# Designing a minibinder for a PEP-utilising enzyme mobile domain

The target is a PEP-utilising enzyme mobile domain-containing protein from the Parcubacteria group.

Target sequence: MIISGKVKIIRRQSDYYDITEEVIIVAKRTTPDIVVVMDKVLAIVTEVNSKLHHAAIISREYNKPLVMGVENATRKYKDGDIIFINIDKKIIC

Starting binder sequence: SAEEILEEQVRALRENGIEVTYARAEEEEDGTAEFQMIMPAKDPELLRRVIRDFDREVERRAAAQ

A model of the two together, with the target as the first chain:
Amino acid sequence: MIISGKVKIIRRQSDYYDITEEVIIVAKRTTPDIVVVMDKVLAIVTEVNSKLHHAAIISREYNKPLVMGVENATRKYKDGDIIFINIDKKIIC
Amino acid sequence: SAEEILEEQVRALRENGIEVTYARAEEEEDGTAEFQMIMPAKDPELLRRVIRDFDREVERRAAAQ
């Protein structure tokens, strides 16, 4: 699948409340206020890489695409950048 | 291997002028792998075409084996 959207960098909980359109969340880790804006979340990108972390739990609960372990994601991308996320499963031999 | 397939896909994207800022492959026990990539986009139609054409190539190789 391919997801495209505008990047919203989340550095602190108050940043969630700036969201007025659909976005791809980019953060070091997710925090609880993401739930308040989940209807505008196209996908979640985190620097932390743990299936036990909050991001992995809420991604499954809300059925949102997640990419974890993106080193320096909050420095690689900027608010308003348009990015594409491709997540596919392929047969390997 | 999954990593070899990932490297091929990233190369195909870059040969078409598409920047790839993140790529990872994770193998599953059932003979599949999950592939994840992030690309800043200038040309969405080109990106979709390159990905589609690569996916068809991988499927063709799997079917031939």

Every structure and binding outcome here is computed, and none has been measured.

## 1. Met37→Leu

Met37, in the binder's second strand, shares a backbone hydrogen bond with target Asn86 and rests against it. Is binding preserved in the Met37→Leu mutant?

It is predicted to be preserved and improved. Leucine keeps the backbone bond but loses the packing, so the contacts do not explain the gain. This mutant becomes the baseline, the design on which further replacements are made.

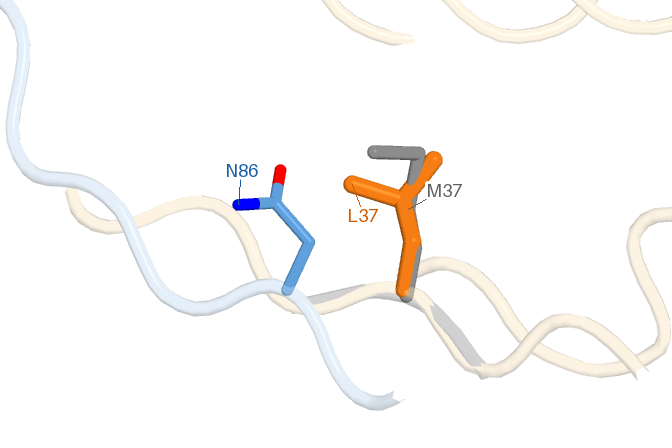
Met37→Leu beside target Asn86, with the old side chain gray, the new one orange and the target blue. The close-ups each come from a single predicted structure, whose polar contacts are dashed; the discussion ignores those that don't recur across predictions.

## 2. Gln9→Met/Tyr22→His/Ala41→Met

Binder Gln9 grazes target Asn86 and Lys90. Binder Tyr22 lies against target Val67 and Val70 and hydrogen-bonds to the Met68 backbone, while binder Ala41 meets target Ile82 and Phe84. What is the outcome of replacing all three?

A large predicted reduction, with no reliable placement of the binder. Histidine may suit the valines poorly, but no single replacement can be blamed.

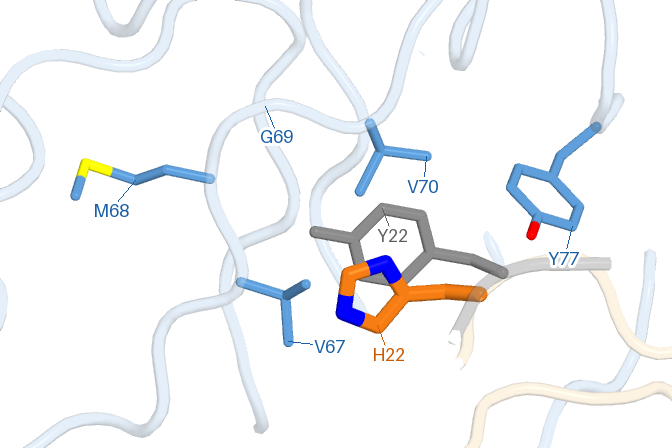
Tyr22→His laid onto the baseline pose, near target Val67, Met68 and Val70.

## 3. Phe35→Gln

Phe35, in the binder's second strand, pairs its backbone with target Asp88 and leans on Lys90 and Ile92. With glutamine here, would the complex be more or less stable?

Far less stable, by prediction, and no convincing complex forms. A polar amide probably cannot match the ring in covering an isoleucine and the hydrocarbon stem of a lysine.

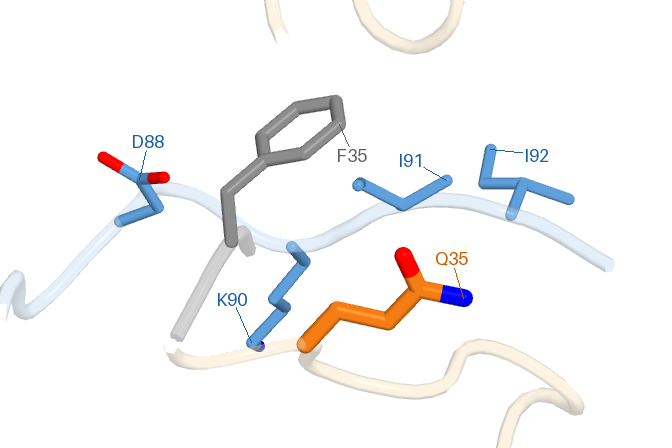
Phe35→Gln with target Asp88, Lys90, Ile91 and Ile92.

## 4. Phe35→Arg

Arginine would put a long, charged side chain where the binder's ring meets target Lys90 and Ile92. Does binding survive Phe35→Arg?

No, predicted binding falls sharply, and the binder's position becomes uncertain. Although target Asp88 is nearby, a positive charge likely fits badly between a lysine and a hydrophobic side chain.

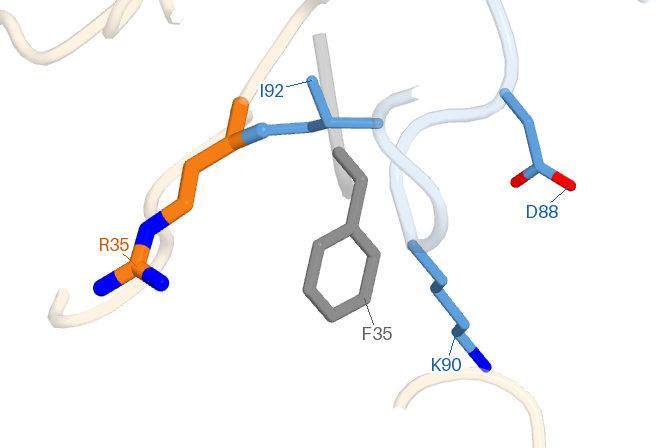
Phe35→Arg with target Asp88, Lys90 and Ile92.

## 5. Ile51→Val

Ile51, in the binder's second helix, touches target Ile2 and Asn86. What does shortening it to valine do to binding?

No meaningful shift is predicted, and the baseline stays. Valine still reaches target Ile2 but loses Asn86, which suggests that the latter contact contributes little.

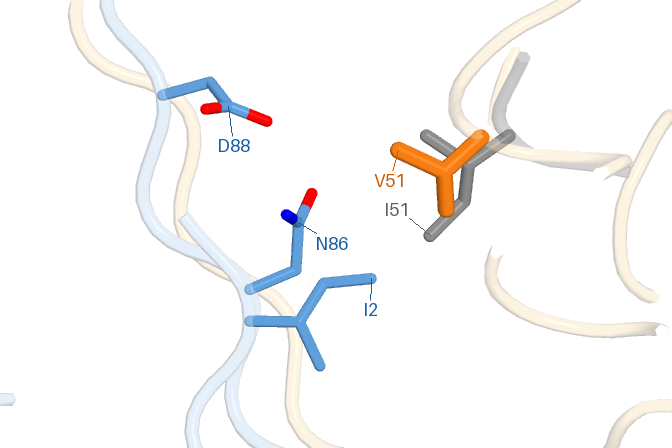
Ile51→Val with target Ile2, Asn86 and Asp88.

## 6. Phe35→Ile

Isoleucine offers target Lys90 and Ile92 a branched hydrocarbon in place of the binder's ring. Would Phe35→Ile make the complex more or less stable?

Less stable, as modelled. Isoleucine keeps the backbone bond to target Asp88 and the contact with Lys90 but misses Ile92. Binder Ile5 also loses target Ile92, and binder Thr32 loses target Lys89. Hydrophobicity apparently needs the ring's reach as well.

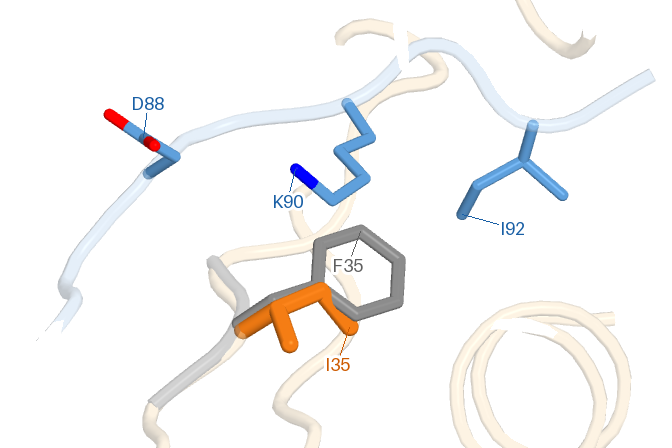
Phe35→Ile with target Asp88, Lys90 and Ile92.

## 7. Phe35→Ala

Alanine removes the binder's ring from target Lys90 and Ile92, leaving a methyl group. Is binding preserved in Phe35→Ala?

No, it is predicted to be greatly reduced. The backbone bond to target Asp88 remains, but the side-chain packing disappears, and binder Ile5 again loses target Ile92. Strand pairing alone seems insufficient here.

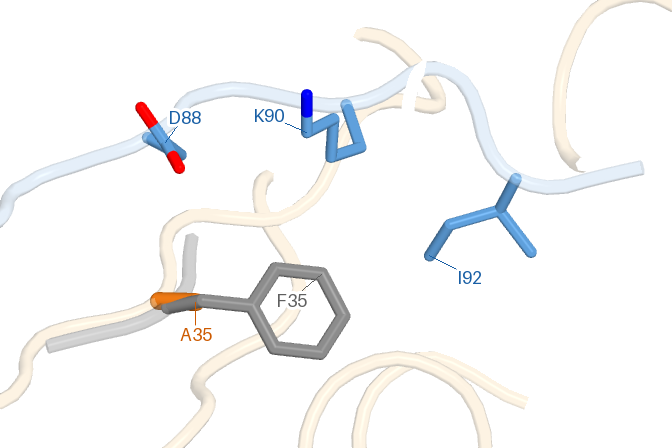
Phe35→Ala with target Asp88, Lys90 and Ile92.

## 8. Gln9→Met

Gln9, in the binder's first helix, only brushes target Asn86 and Lys90. What is the outcome of Gln9→Met by itself?

A reduction in predicted binding. Methionine brushes the same residues, so the contacts offer no explanation.

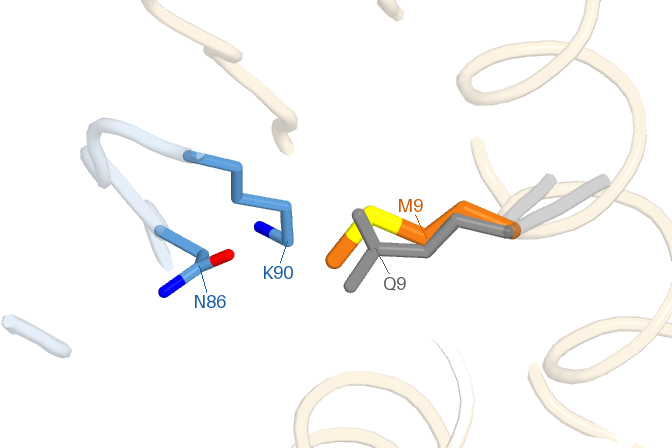
Gln9→Met with target Asn86 and Lys90.

## 9. Gln9→Met/Ala12→Leu/Leu37→Met

In the binder, Gln9 sits at the interface's fringe, Ala12 has no lasting target contact, and Leu37 pairs with the backbone of target Asn86. Would these replacements stabilise or destabilise the complex?

They are computed to destabilise it. Neither new helix residue holds a target contact, although binder Met37 regains its packing against target Asn86 and binder Gln36 gains a hydrogen bond to the target's Leu66 backbone. The loss agrees with the earlier single replacements, which disfavored methionine at both 9 and 37.

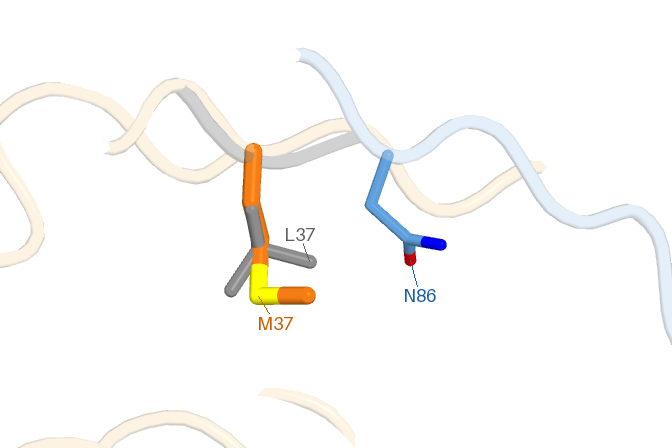
Leu37→Met beside target Asn86.

## 10. Thr32→Ser/Ile38→Glu/Ala41→Ser

Binder Thr32 contacts target Lys89, Lys90 and Ile91. Binder Ile38 nestles among target Val45, Tyr77 and Ile83, and binder Ala41 meets target Ile82 and Phe84. Does binding withstand all three replacements?

No, predicted binding drops steeply, leaving no dependable pose. Placing glutamate's charge in a hydrophobic patch is a plausible cause, though this mutant does not isolate it.

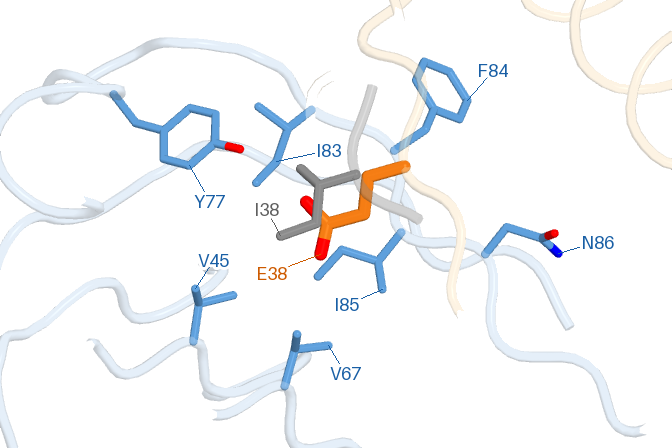
Ile38→Glu laid onto the baseline pose, near target Val45, Tyr77 and Ile83.

## 11. Arg24→His

Arg24, in the binder's first strand, hydrogen-bonds to target Asn49 and the Met68 backbone. What follows from Arg24→His?

Predicted binding hardly shifts, and the baseline is kept. Histidine makes no persistent target contact, while binder Leu37 settles against target Asn86. Arginine's bonds may be worth little, as is common where water can compete.

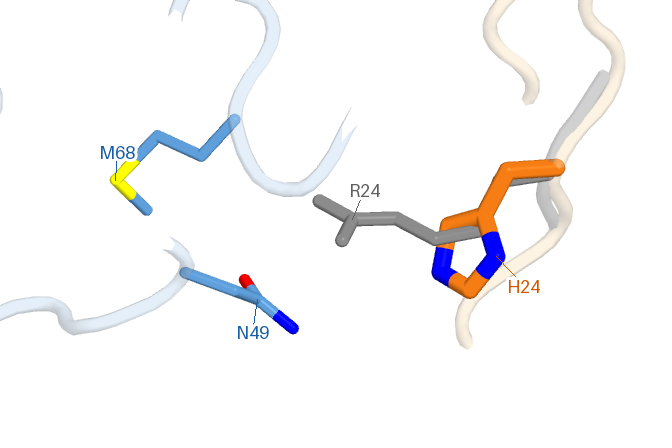
Arg24→His with target Asn49 and Met68.

## 12. Asp55→Trp

Asp55, in the binder's second helix, forms a salt bridge with target Lys90 and sits near the like charge of Asp88. With tryptophan here, would the complex be more or less stable?

More stable, in the prediction. Tryptophan hydrogen-bonds to target Asp88 and lies against Lys90. It probably turns a repulsion into a polar partnership while covering the lysine's stem. Trp55 joins Leu37 in the baseline.

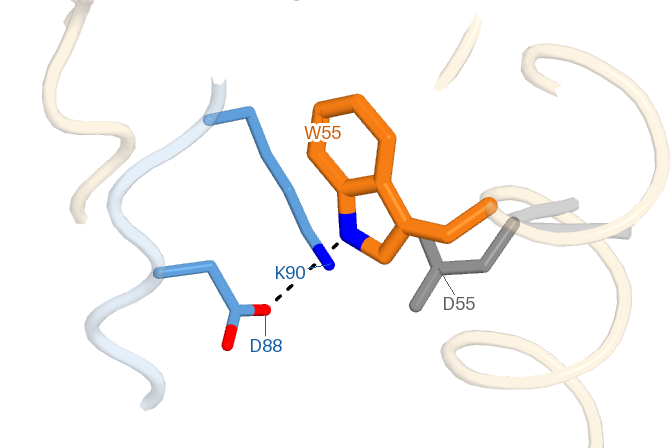
Asp55→Trp with target Asp88 and Lys90.

## 13. Ala2→Gln/Leu47→Val/Ile51→Leu

Binder Ala2 skims target Ile92. In the binder's second helix, Leu47 touches target Ile2 and Phe84, and Ile51 touches target Ile2 and Asn86. Is binding preserved in this triple mutant?

No, it is predicted to be much weaker, with no trustworthy binding mode. Even conservative changes of shape may upset how the helix sits, but the individual effects are unresolved.

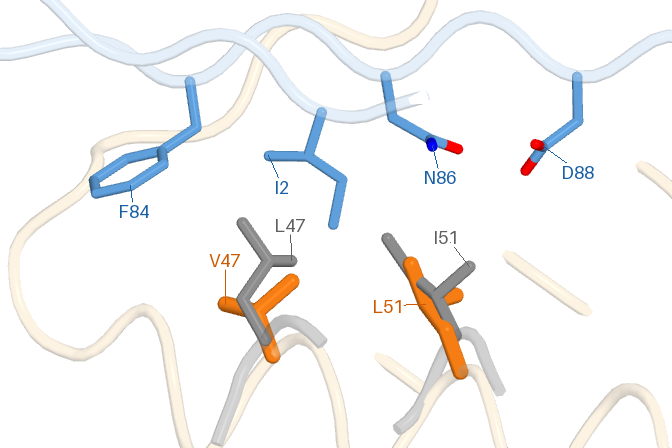
Leu47→Val/Ile51→Leu laid onto the baseline pose, near target Ile2, Phe84 and Asn86.

## 14. Gly31→Leu/Phe35→Tyr/Pro44→Glu

Binder Gly31 pairs with the backbone of target Ile92, binder Phe35 covers target Lys90 and Ile92, and binder Pro44 rests on target Phe84. What is the outcome of replacing them together?

A large computed loss of binding, and the binder cannot be placed with confidence. Crowding at 31, a hydroxyl at 35 or a charge at 44 could each contribute.

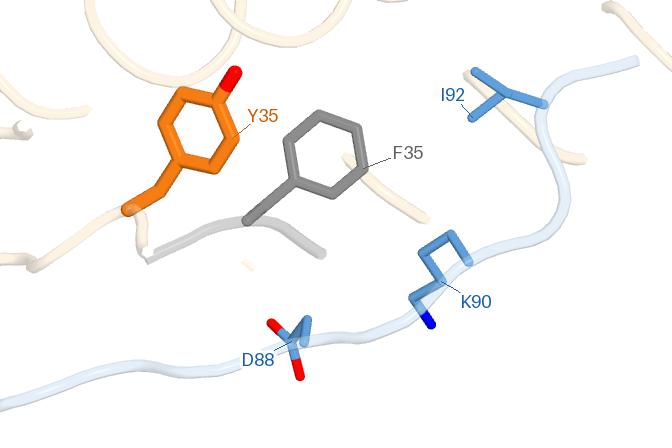
Phe35→Tyr laid onto the baseline pose, near target Asp88, Lys90 and Ile92.

## 15. Trp55→Gln

Binder Trp55 hydrogen-bonds to target Asp88 and covers Lys90. Would glutamine, also neutral and a hydrogen-bond donor, make the complex more or less stable?

Much less stable, as modelled. Glutamine touches and hydrogen-bonds to target Lys90 but gives up Asp88. Tryptophan's benefit therefore seems to go beyond removing a negative charge, and likely involves its broad ring, its bond to target Asp88, or both.

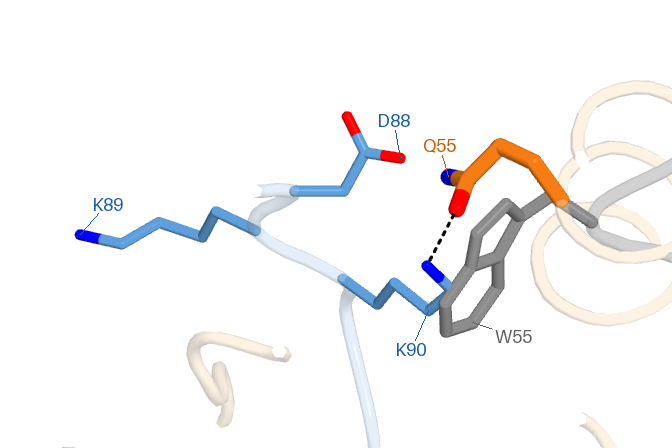
Trp55→Gln with target Asp88, Lys89 and Lys90.

## 16. Phe35→Tyr/Ala41→Glu/Ile51→Gln

Binder Phe35 meets target Lys90 and Ile92, binder Ala41 meets target Phe84, and binder Ile51 meets target Ile2 and Asn86. Is binding retained when all three become more polar?

No, it is predicted to fall greatly, and no clear pose emerges. The cost of burying polar groups may be responsible. Tyrosine at 35 again comes with other replacements, so its own effect is unknown.

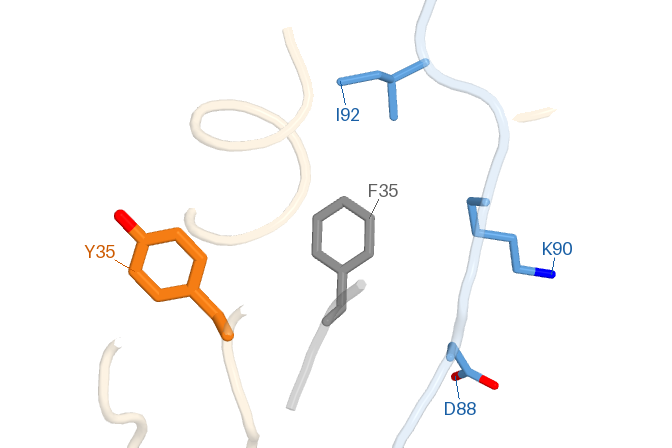
Phe35→Tyr overlaid on the baseline pose, with target Asp88, Lys90 and Ile92.

## 17. Tyr22→Phe/Pro44→Gly/Val58→Tyr

Binder Tyr22 contacts target Val67 and Val70 and hydrogen-bonds to the Met68 backbone. In the binder's second helix, Pro44 rests on target Phe84, while Val58 has no consistent target contact. What do these replacements do to binding?

They bring a predicted improvement, and all three enter the baseline. Binder Phe22 keeps the valines without the hydrogen bond, Gly44 only grazes target Phe84, and Tyr58 hydrogen-bonds to the backbone of target Ile91.

Elsewhere, binder Met39 and Pro40 gain contact with target Phe84 and Ile83, respectively. Binder Arg24 loses target Asn49, and binder Ile51 loses target Ile2. The longer reach at 58 may help, but this mutant alone cannot assign credit.

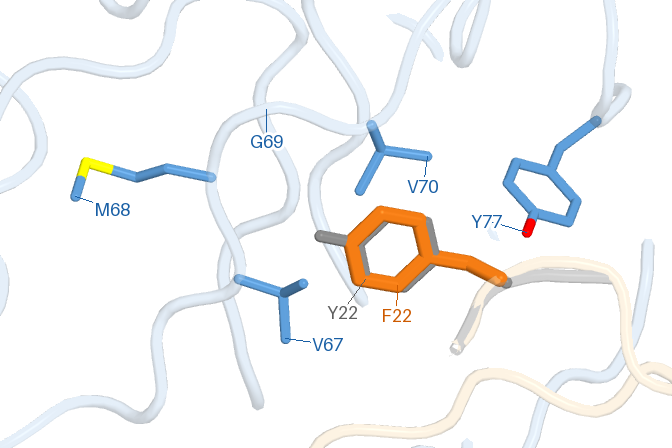
Tyr22→Phe with target Val67, Met68 and Val70.

## 18. Phe22→Tyr

Binder Phe22 sits against target Val67 and Val70. If its hydroxyl were restored, would the complex be more or less stable?

Far less stable, by prediction. Tyr22 holds no regular target contact, binder Ile38 loses target Val70, and binder Tyr58 loses its bond to target Ile91. Since tyrosine fits here in earlier baselines, the preference for phenylalanine probably depends on context: with Gly44 and Tyr58, the binder may sit in a way that no longer accommodates the hydroxyl.

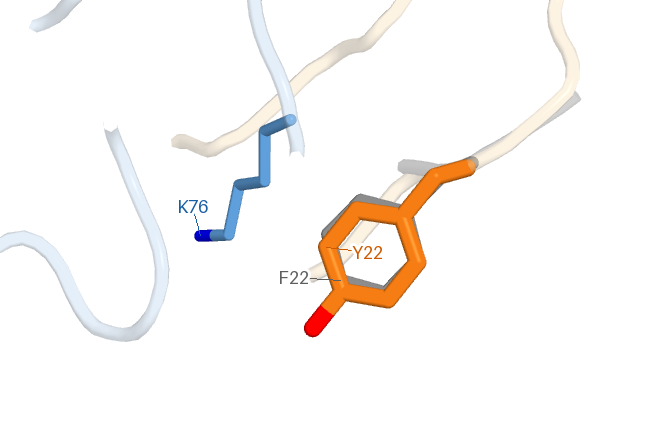
Phe22→Tyr near target Lys76, with the baseline binder laid onto the mutant's pose.

## 19. Leu37→Phe/Pro40→Ala/Leu47→His

Binder Leu37, Pro40 and Leu47 lie against target Asn86, Ile83 and Phe84, respectively. Is binding preserved when all three are replaced?

No, predicted binding is greatly reduced. Binder Phe37 keeps the backbone bond and packing with target Asn86, and binder Ala40 only skims target Ile82 to Phe84. Binder His47 touches target Phe84 and Asn86, hydrogen-bonding to the latter.

Binder Ile38 and Ala41 gain new neighbours but lose target Val70 and Phe84, respectively, and binder Phe35 loses target Lys90. The added contacts apparently fail to repay the disturbed packing, though no one replacement can be singled out.

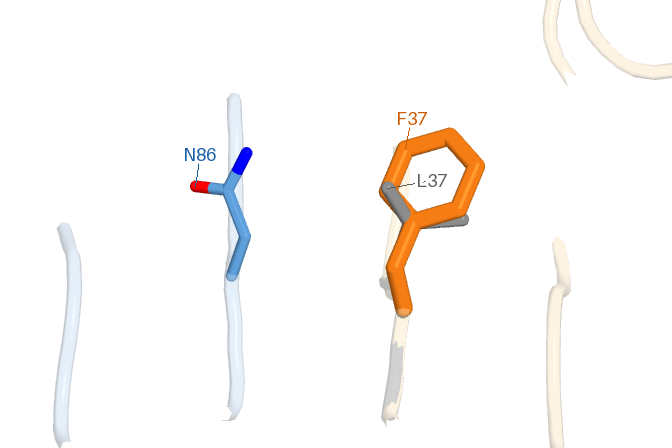
Leu37→Phe beside target Asn86.

## What the predictions favor

The best design is mutant 17, which carries Tyr22→Phe/Met37→Leu/Pro44→Gly/Asp55→Trp/Val58→Tyr relative to the start. It is predicted to bind far better than the starting design, with a confidently modelled interface.

Final binder sequence: SAEEILEEQVRALRENGIEVTFARAEEEEDGTAEFQLIMPAKDGELLRRVIRDFWREYERRAAAQ

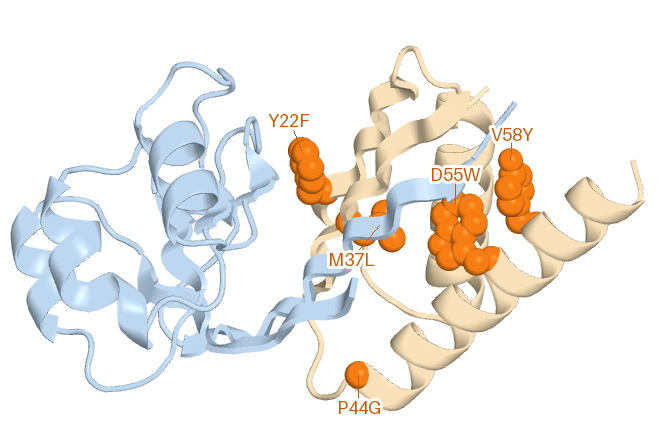
The whole final complex, with the target pale blue, the binder pale orange and side chains that differ from the start as orange spheres.

The predictions favor a binder whose residues 31 to 41 pair backbone to backbone with the target from Ile92 back to Ile82. Along this stretch they prefer phenylalanine at 35, covering target Lys90 and Ile92, and leucine over methionine at 37. Binder Ile38 occupies the patch formed by target Val45, Val70, Tyr77 and Ile83, and is probably best kept hydrophobic, as is binder Leu47 beside target Phe84.

Around that strand, they favor tryptophan at 55 against target Asp88 and Lys90 and, in the final design, phenylalanine at 22 against target Val67 and Val70. Tyrosine at 58 reaches the target backbone, although neither it nor glycine at 44 is tested alone. Histidine at 24 and valine at 51 are each tolerated in an earlier baseline.

The predictions argue against shrinking position 35 or giving it glutamine or arginine, against glutamine at 55 and against methionine at 9. Combined replacements also suggest keeping charges out of the hydrophobic patches. Overall, preserving well-fitted nonpolar packing beside the paired strand appears to matter more than adding hydrogen bonds.